Interviewer: How can a helical binder grip an exposed sheet that mixes greasy side chains with threonines and lysines? That is the problem posed by the nickel-binding C-terminal domain of NikR, a transcription factor from Helicobacteraceae.

Target: MLTIVYDHHQRELNQKMIDIQHNSHIHILCNTHVHINHHNCLETIILKGIPKEIEEIALSIGGLKGVKFSKLTRASSF

Starting binder, 81 residues: SDDDDSSSLKKALLKALKKVIKKAIKIVSSKEAKKKLAKAIADNFKDVAKFLAKENGSDDVDEIEDELDDMVDSVLDDIDS

This is the structural model for those sequences.
């Protein structure tokens, strides 16, 4: 589970989500976007796939411009 | 204290937590898995609350964290009935 806080609409985040959906090794099980205030959007992304690839995607998303907070939570025992 | 930003942040996070939990628990079928997932989501929202409060120059998030826990219990009670 990836939890991110970012400023403004992120074109690069939208493209990353599309790229993830095309990757047969990683599935987006749930993606929820919530507007916190004028400066902060909260997004929760639940991913299923290979742990190494999920970690790489989490690092890539956390490195996007405007991402202020990112946390990857392992939930493999669901 | 007079933290209008804290009160607005609290309302937004509680609304978001409820929305995220209700959507996310559909991924799993067992009651135990729903409980674990809801608690994991709330723990992440507590970290988000700490981050956003610190960004505004405040470290006091105890009320927000307590209310996030209460929201988890409320949502889980709905699925127990």
């Amino acid at each position: 589970m990836l939890t991110i806080v970012y400023d403004h609409h992120q074109r690069e985040l939208n493209q990353k989500m599309i790229d993830i959906q095309h990757n047969s090794h990683i599935h987006i099980l749930c993606n929820t976007h919530v507007h916190i205030n004028h400066h902060n959007c909260l997004e929760t992304i639940i991913l299923k796939g290979i742990p190494k690839e999920i970690e790489e995607i989490a690092l890539s998303i956390g490195g996007l411009k405007g991402v202020k907070f990112s946390k990857l939570t392992r939930a493999s025992s669901f | 204290s007079d933290d209008d930003d804290s009160s607005s942040l609290k309302k937004a996070l509680l609304k978001a937590l409820k929305k995220v939990i209700k959507k996310a628990i559909k991924i799993v079928s067992s009651k135990e898995a729903k409980k674990k997932l809801a608690k994991a989501i709330a723990d992440n929202f507590k970290d988000v609350a700490k981050f956003l409060a610190k960004e505004n120059g405040s470290d006091d998030v105890d009320e927000i964290e307590d209310e996030l826990d209460d929201m988890v219990d409320s949502v889980l009670d709905d699925i127990d009935s």

Designer: It must cover the greasy patches without stranding polar groups. Initially, its first helix lies along target Leu29 to Ile36, and its second reaches from target Phe78 to Lys68. Every structure and outcome here is a model's prediction, not a laboratory measurement. Residues are the binder's unless I assign them to the target.

Interviewer: Each mutant builds on, and is compared with, the best design so far. Does K19E/A24R/L37V send predicted binding up, down or flat?

Designer: Down. Glu19 gives up lysine's contact with target Thr32, while Val37 still meets target Phe78. Arg24 reaches target Ile46 but Ile27 loses it, possibly a poor trade of hydrocarbon for charge.

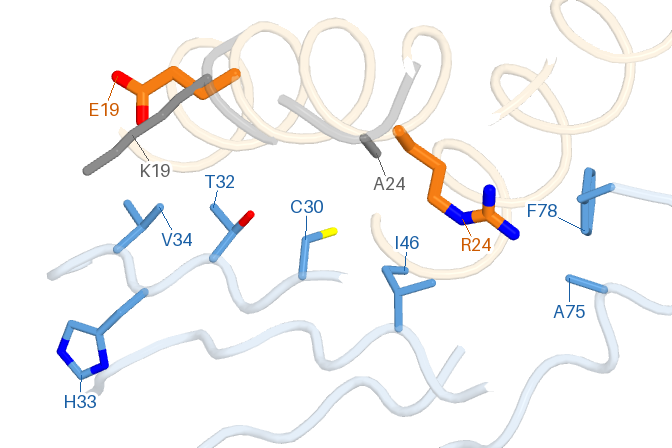
A24R and K19E near target Thr32, Val34 and Ile46, with old side chains gray, new ones orange and target residues blue. In every panel, a dashed line is a polar contact in that particular model; the text counts only contacts that most of the models share.

Interviewer: Does V20T/K36E/A40V weaken predicted binding?

Designer: No, it looks unaffected. Thr20, shaped like valine, keeps its packing and hydrogen-bonds to target Thr32. Glu36 leaves target Phe78, while Val40 meets target Thr73. We keep the starting design.

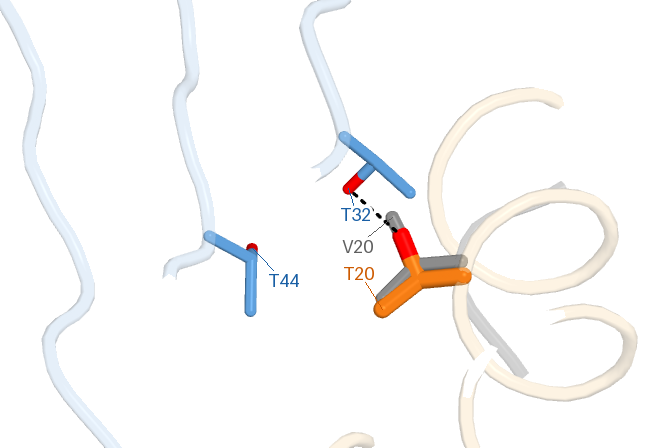
V20T with target Thr32 and Thr44.

Interviewer: Does L9V/A16Y/F51A leave predicted affinity intact?

Designer: No, it drops sharply, and no reliable pose emerges. Ala16 sat against target Val34, where tyrosine may not fit, but Phe51 also covered target Lys68 and Phe69, so blame is uncertain.

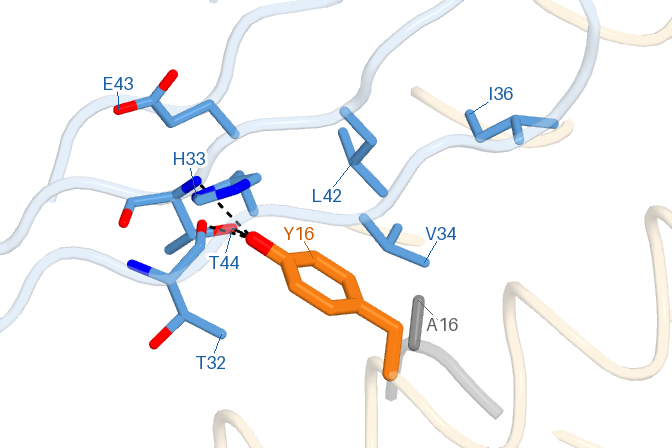
A16Y near target Thr32, Val34 and Ile36.

Interviewer: Would A40V/N44H be a step backward?

Designer: More like standing still, in the prediction, so it isn't adopted. His44 retains asparagine's hydrogen bonds to target Thr3 and Thr73, loses the one to target Lys71, and packs more broadly. Val40 only grazes the target.

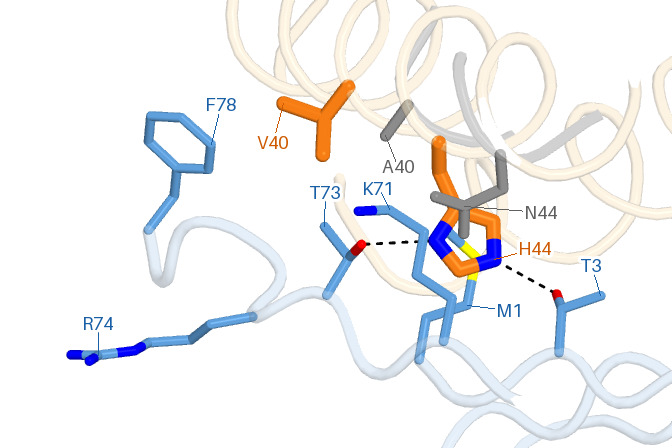
N44H and A40V near target Met1, Thr3, Lys71 and Thr73.

Interviewer: Is K23L/A33V/D47E predicted to be favourable?

Designer: No, unfavourable. Glu47 preserves the salt bridge to target Lys71, but Leu23 cannot make lysine's hydrogen bond to the target's Asn31 backbone, and Val33 loosens from target Phe78.

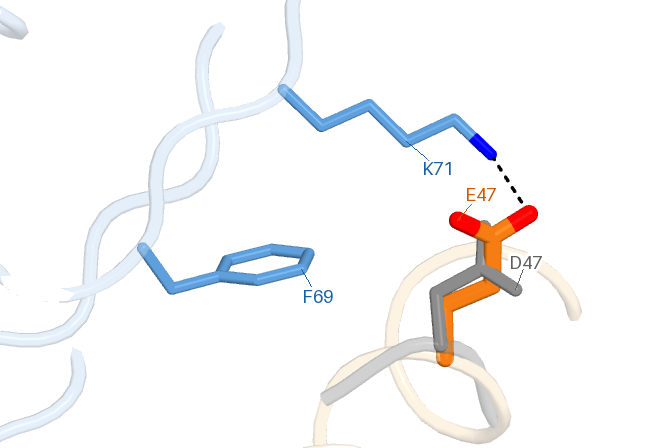
D47E with target Phe69 and Lys71.

Interviewer: L9V/F45I/E55D: keep or toss?

Designer: Either, since predicted binding holds level; we leave it. Val9 settles on target Ile36, Ile45 retreats from target Leu42, and the shorter Asp55 loses the salt bridge to target Lys68.

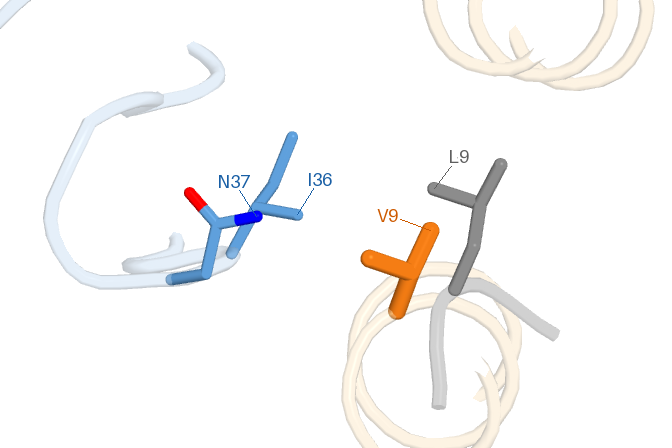
L9V near target Ile36 and Asn37.

Interviewer: Up, down or flat for V20T/K36E?

Designer: Flat in the model, so nothing carries forward. Thr20 again hydrogen-bonds to target Thr32, and Glu36 leaves target Phe78. The new bond may merely repay the cost of taking a hydroxyl out of water.

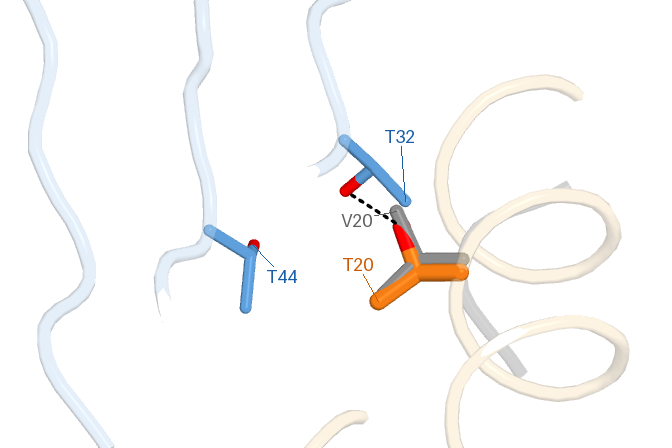
V20T beside target Thr32 and Thr44.

Interviewer: Does V20N/I27F/A33W weaken predicted binding?

Designer: Yes. Asn20 hydrogen-bonds to target Thr44 but abandons target Thr32, Phe27 loses target Ile46, and Trp33 finds no new partner. The branched originals may fit this surface better.

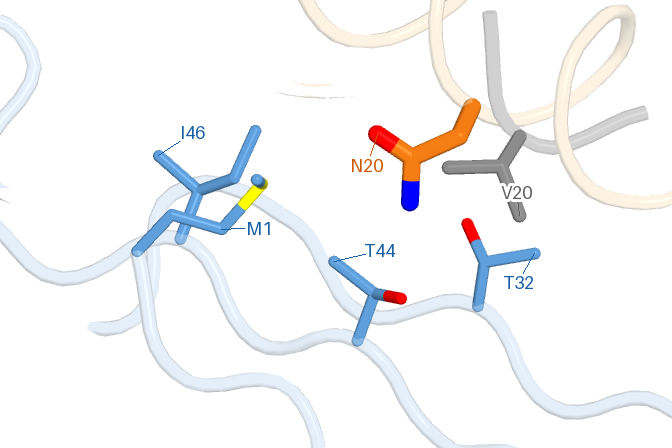
V20N near target Thr32, Thr44 and Ile46.

Interviewer: Does K23Q/L37Y/F51V leave predicted affinity intact?

Designer: It actually increases, making this the best design so far. Tyr37 adds target Ile46 to leucine's contact with target Phe78. Gln23 moves from target Cys30 to Thr32, and Val51 withdraws from target Lys68 and Phe69. The ring's wider coverage plausibly helps, though no mutation is isolated.

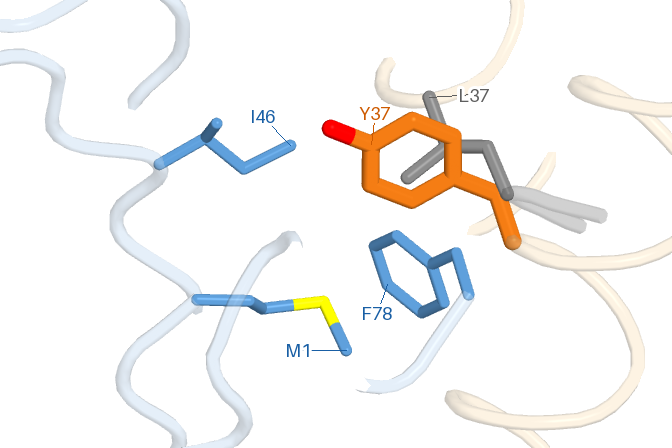
L37Y with target Met1, Ile46 and Phe78.

Interviewer: Would K19A/L52I be a step backward?

Designer: Yes, predicted binding worsens. Ile52 packs more closely on target Val5, Ile36 and Asn40, but Ala19 surrenders lysine's packing on target Thr32 and Val34 and its hydrogen bond to the target's His33 backbone.

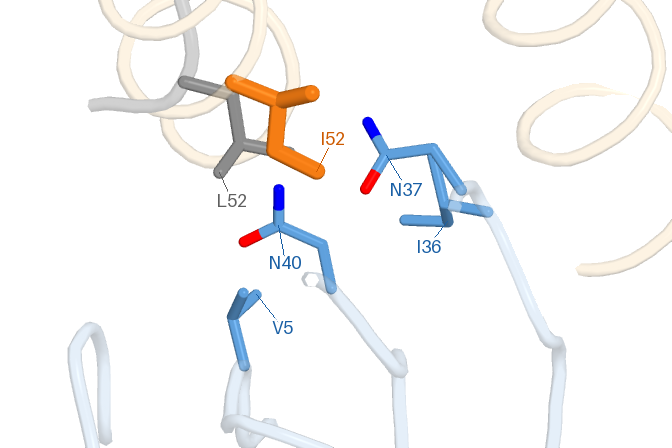
L52I near target Val5, Ile36 and Asn40.

Interviewer: Is K19Q/E65I/E67A favourable?

Designer: Neutral, by prediction, and not retained. Positions 65 and 67, on the third helix, stay clear of the target. Gln19 only brushes lysine's partners, so that backbone hydrogen bond seems dispensable.

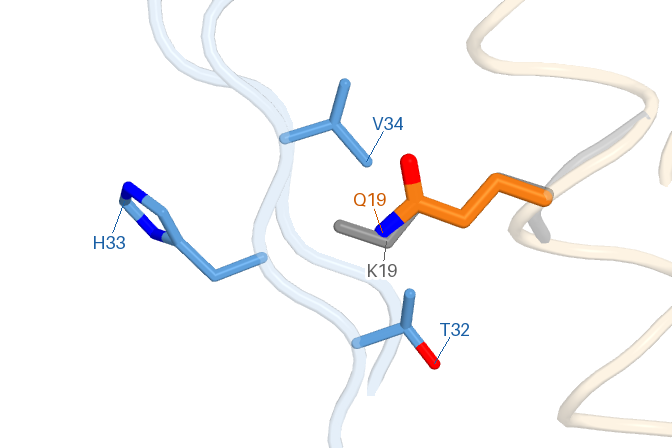
K19Q near target Thr32, His33 and Val34.

Interviewer: A12E/A24M/V48F: keep or toss?

Designer: Toss; predicted binding is far worse. Phe48 trades valine's seat on target Leu42 and Phe69 for target Ile36 and Asn40, suggesting it is too large. Glu12 puts charge against greasy target Ile36, and Met24 meets target Ile46 as Tyr37 loses it.

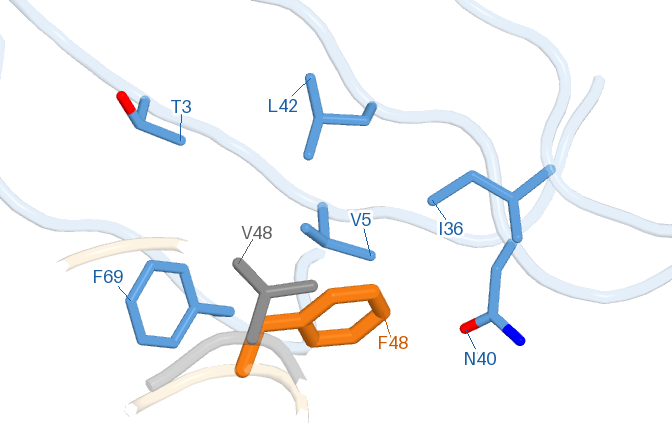
V48F among target Val5, Ile36, Asn40, Leu42 and Phe69.

Interviewer: Up, down or flat for K36E/D43S?

Designer: Predicted flat, so we pass. Glu36 exchanges packing on target Phe78 for a hydrogen bond to target Ser76, while Ser43 merely skims target Lys71. This loop edge seems tolerant.

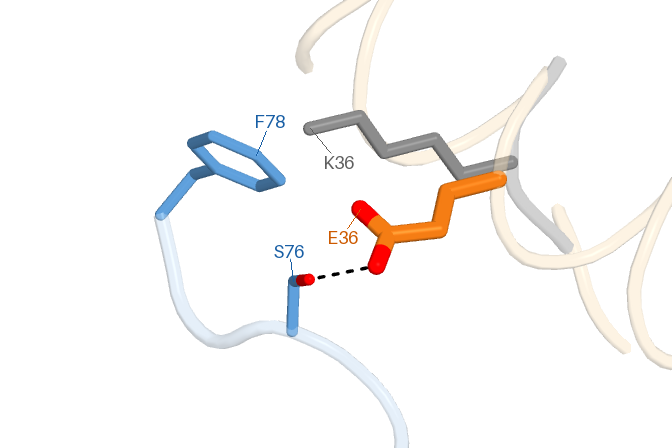
K36E near target Ser76 and Phe78.

Interviewer: Does V20A/Q23A/L52M weaken predicted binding?

Designer: It does. Both alanines lose target Thr32, and Lys19 slips off target His33 and Val34. Met52 packs on target Ile36 and Asn40, apparently without compensating for the thinner first helix.

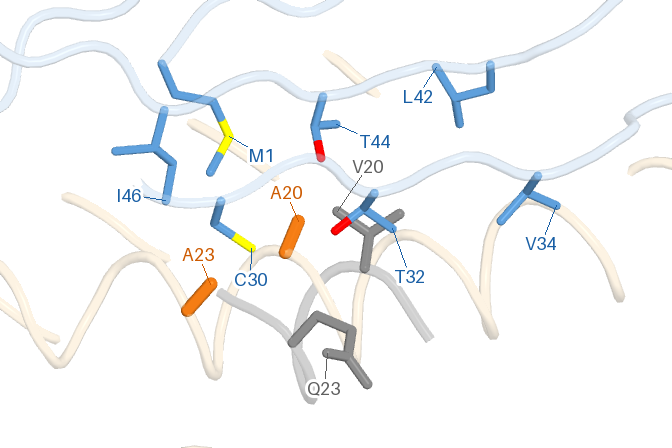
V20A and Q23A near target Cys30, Thr32 and Thr44.

Interviewer: Does Q23I/D47L leave predicted affinity intact?

Designer: No, it drops. Leu47 still touches target Phe69 but cannot pair with target Lys71. Ile23 turns from target Thr32 to Cys30 and Ile46, and the binder shifts, pulling Ala16 and Lys19 off target Val34.

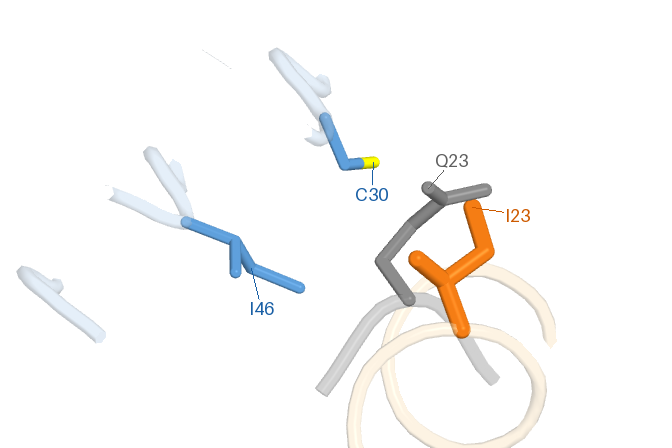
Q23I near target Cys30 and Ile46, with the old binder laid onto the new pose.

Interviewer: Would K36E/N44H be a step backward?

Designer: No, a predicted step forward, and now the best design so far. His44 spreads its ring over target Met1, Thr3, Lys71 and Thr73, hydrogen-bonding to both threonines. Glu36 moves from target Phe78 to Ala75, and Asp43 gains a salt bridge to target Lys71. Both mutations appeared in neutral mutants earlier, so the gain may depend on their pairing or background.

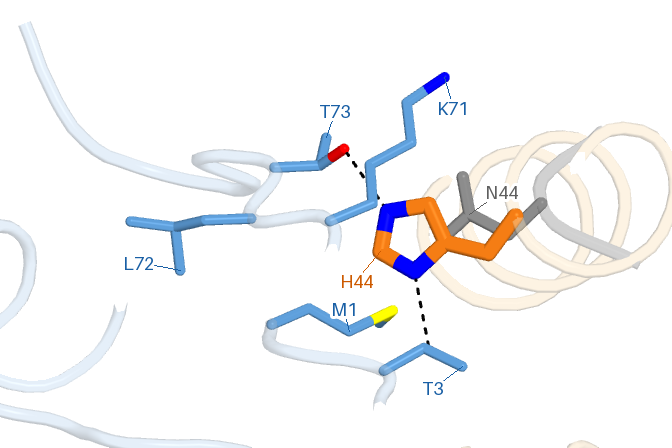
N44H with target Met1, Thr3, Lys71 and Thr73.

Interviewer: Is A40V/D78A favourable?

Designer: Neutral in the model, so we stay put. Val40 adds target Thr73, but His44 loses target Met1, perhaps an even exchange. Position 78 makes no lasting contact either way.

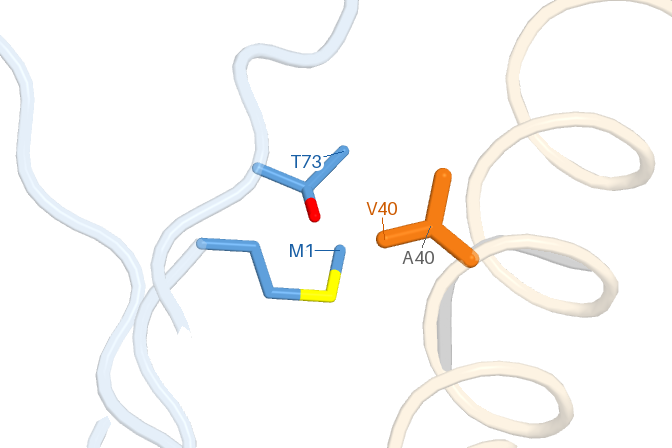
A40V with target Met1 and Thr73.

Interviewer: A24V/L52F: keep or toss?

Designer: Toss; predicted binding falls steeply. Phe52 leaves target Asn40 for Val5 and Phe69, while Val24 hardly reaches the target. The binder shifts, perhaps to accommodate the ring, parting Ala16 from target Val34 and Ile27 from target Ile46.

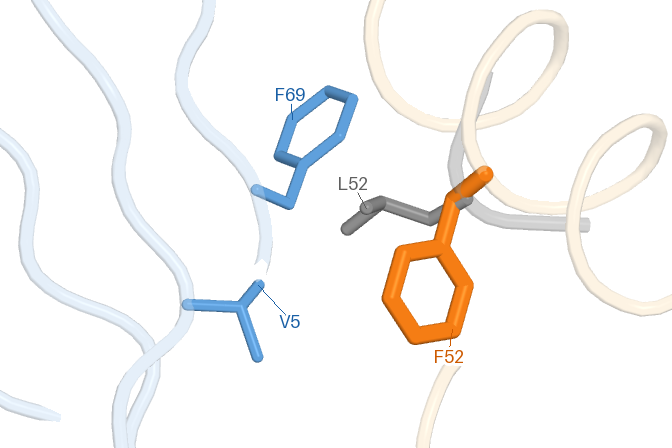
L52F near target Val5 and Phe69, with the old binder laid onto the new pose.

Interviewer: Up, down or flat for V20T/Y37M/V51F?

Designer: Far down, the model says, with a shifted pose. Met37 touches only target Phe78, giving up tyrosine's hold on target Met1, Ile46 and Ala75. Thr20 hydrogen-bonds to target Thr32 but loses its packing, and Phe51 meets target Phe69. Those two residues were tolerated earlier, which casts suspicion on losing tyrosine.

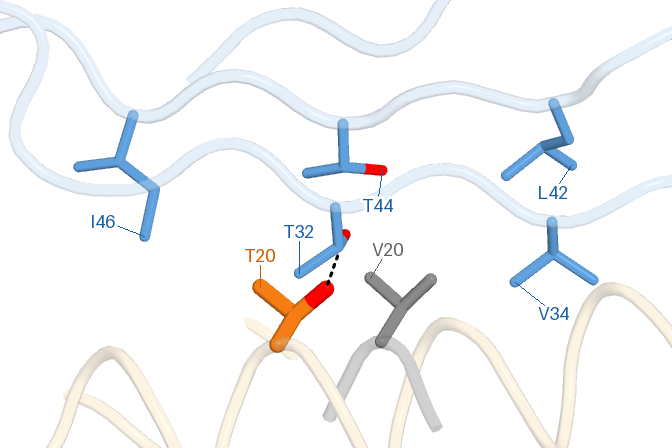
V20T near target Thr32, Val34 and Thr44.

Interviewer: Which design comes out best overall?

Designer: The one carrying K23Q/K36E/L37Y/N44H/F51V, predicted to bind far better than the start, with a confidently modelled interface.

Its sequence: SDDDDSSSLKKALLKALKKVIKQAIKIVSSKEAKKEYAKAIADHFKDVAKVLAKENGSDDVDEIEDELDDMVDSVLDDIDS

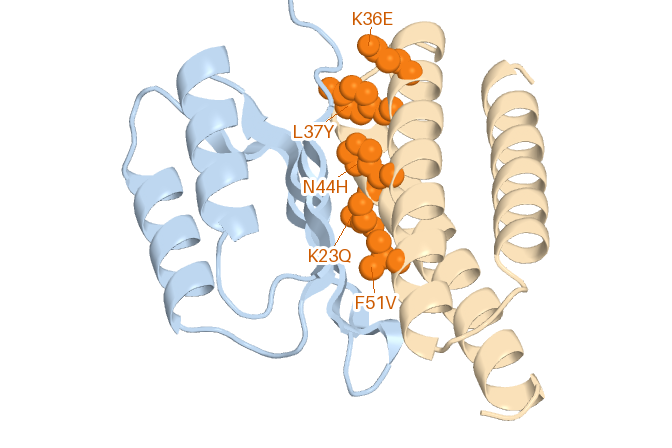
The final complex, target pale blue and binder pale orange, with side chains that differ from the start as orange spheres.

Interviewer: So what does this target want?

Designer: On the first helix, the predictions favor small Ala12 and Ala16 against target Ile36 and Val34, a long polar residue at 19, a valine-shaped one at 20 over target Thr32 and Thr44, and Ile27 on target Leu29, Cys30 and Ile46.

On the second, they favor Tyr37 spanning target Met1, Ile46 and Ala75, a hydrogen-bonding ring at 44 between target Thr3 and Thr73, and acids at 43 and 47 beside target Lys71. Compact Val48 suits target Val5, Leu42 and Phe69. Glu55 pairs with target Lys68, though that bridge appears expendable.

They argue against aromatics at 16, 48 or 52, enlarging Ala24, hydrophobic replacements at 23, and trimming 19 or 20 to alanine. Since mutations always came in groups, each warning is an inference. Throughout, extra contacts seem to count for little when they unseat the helices.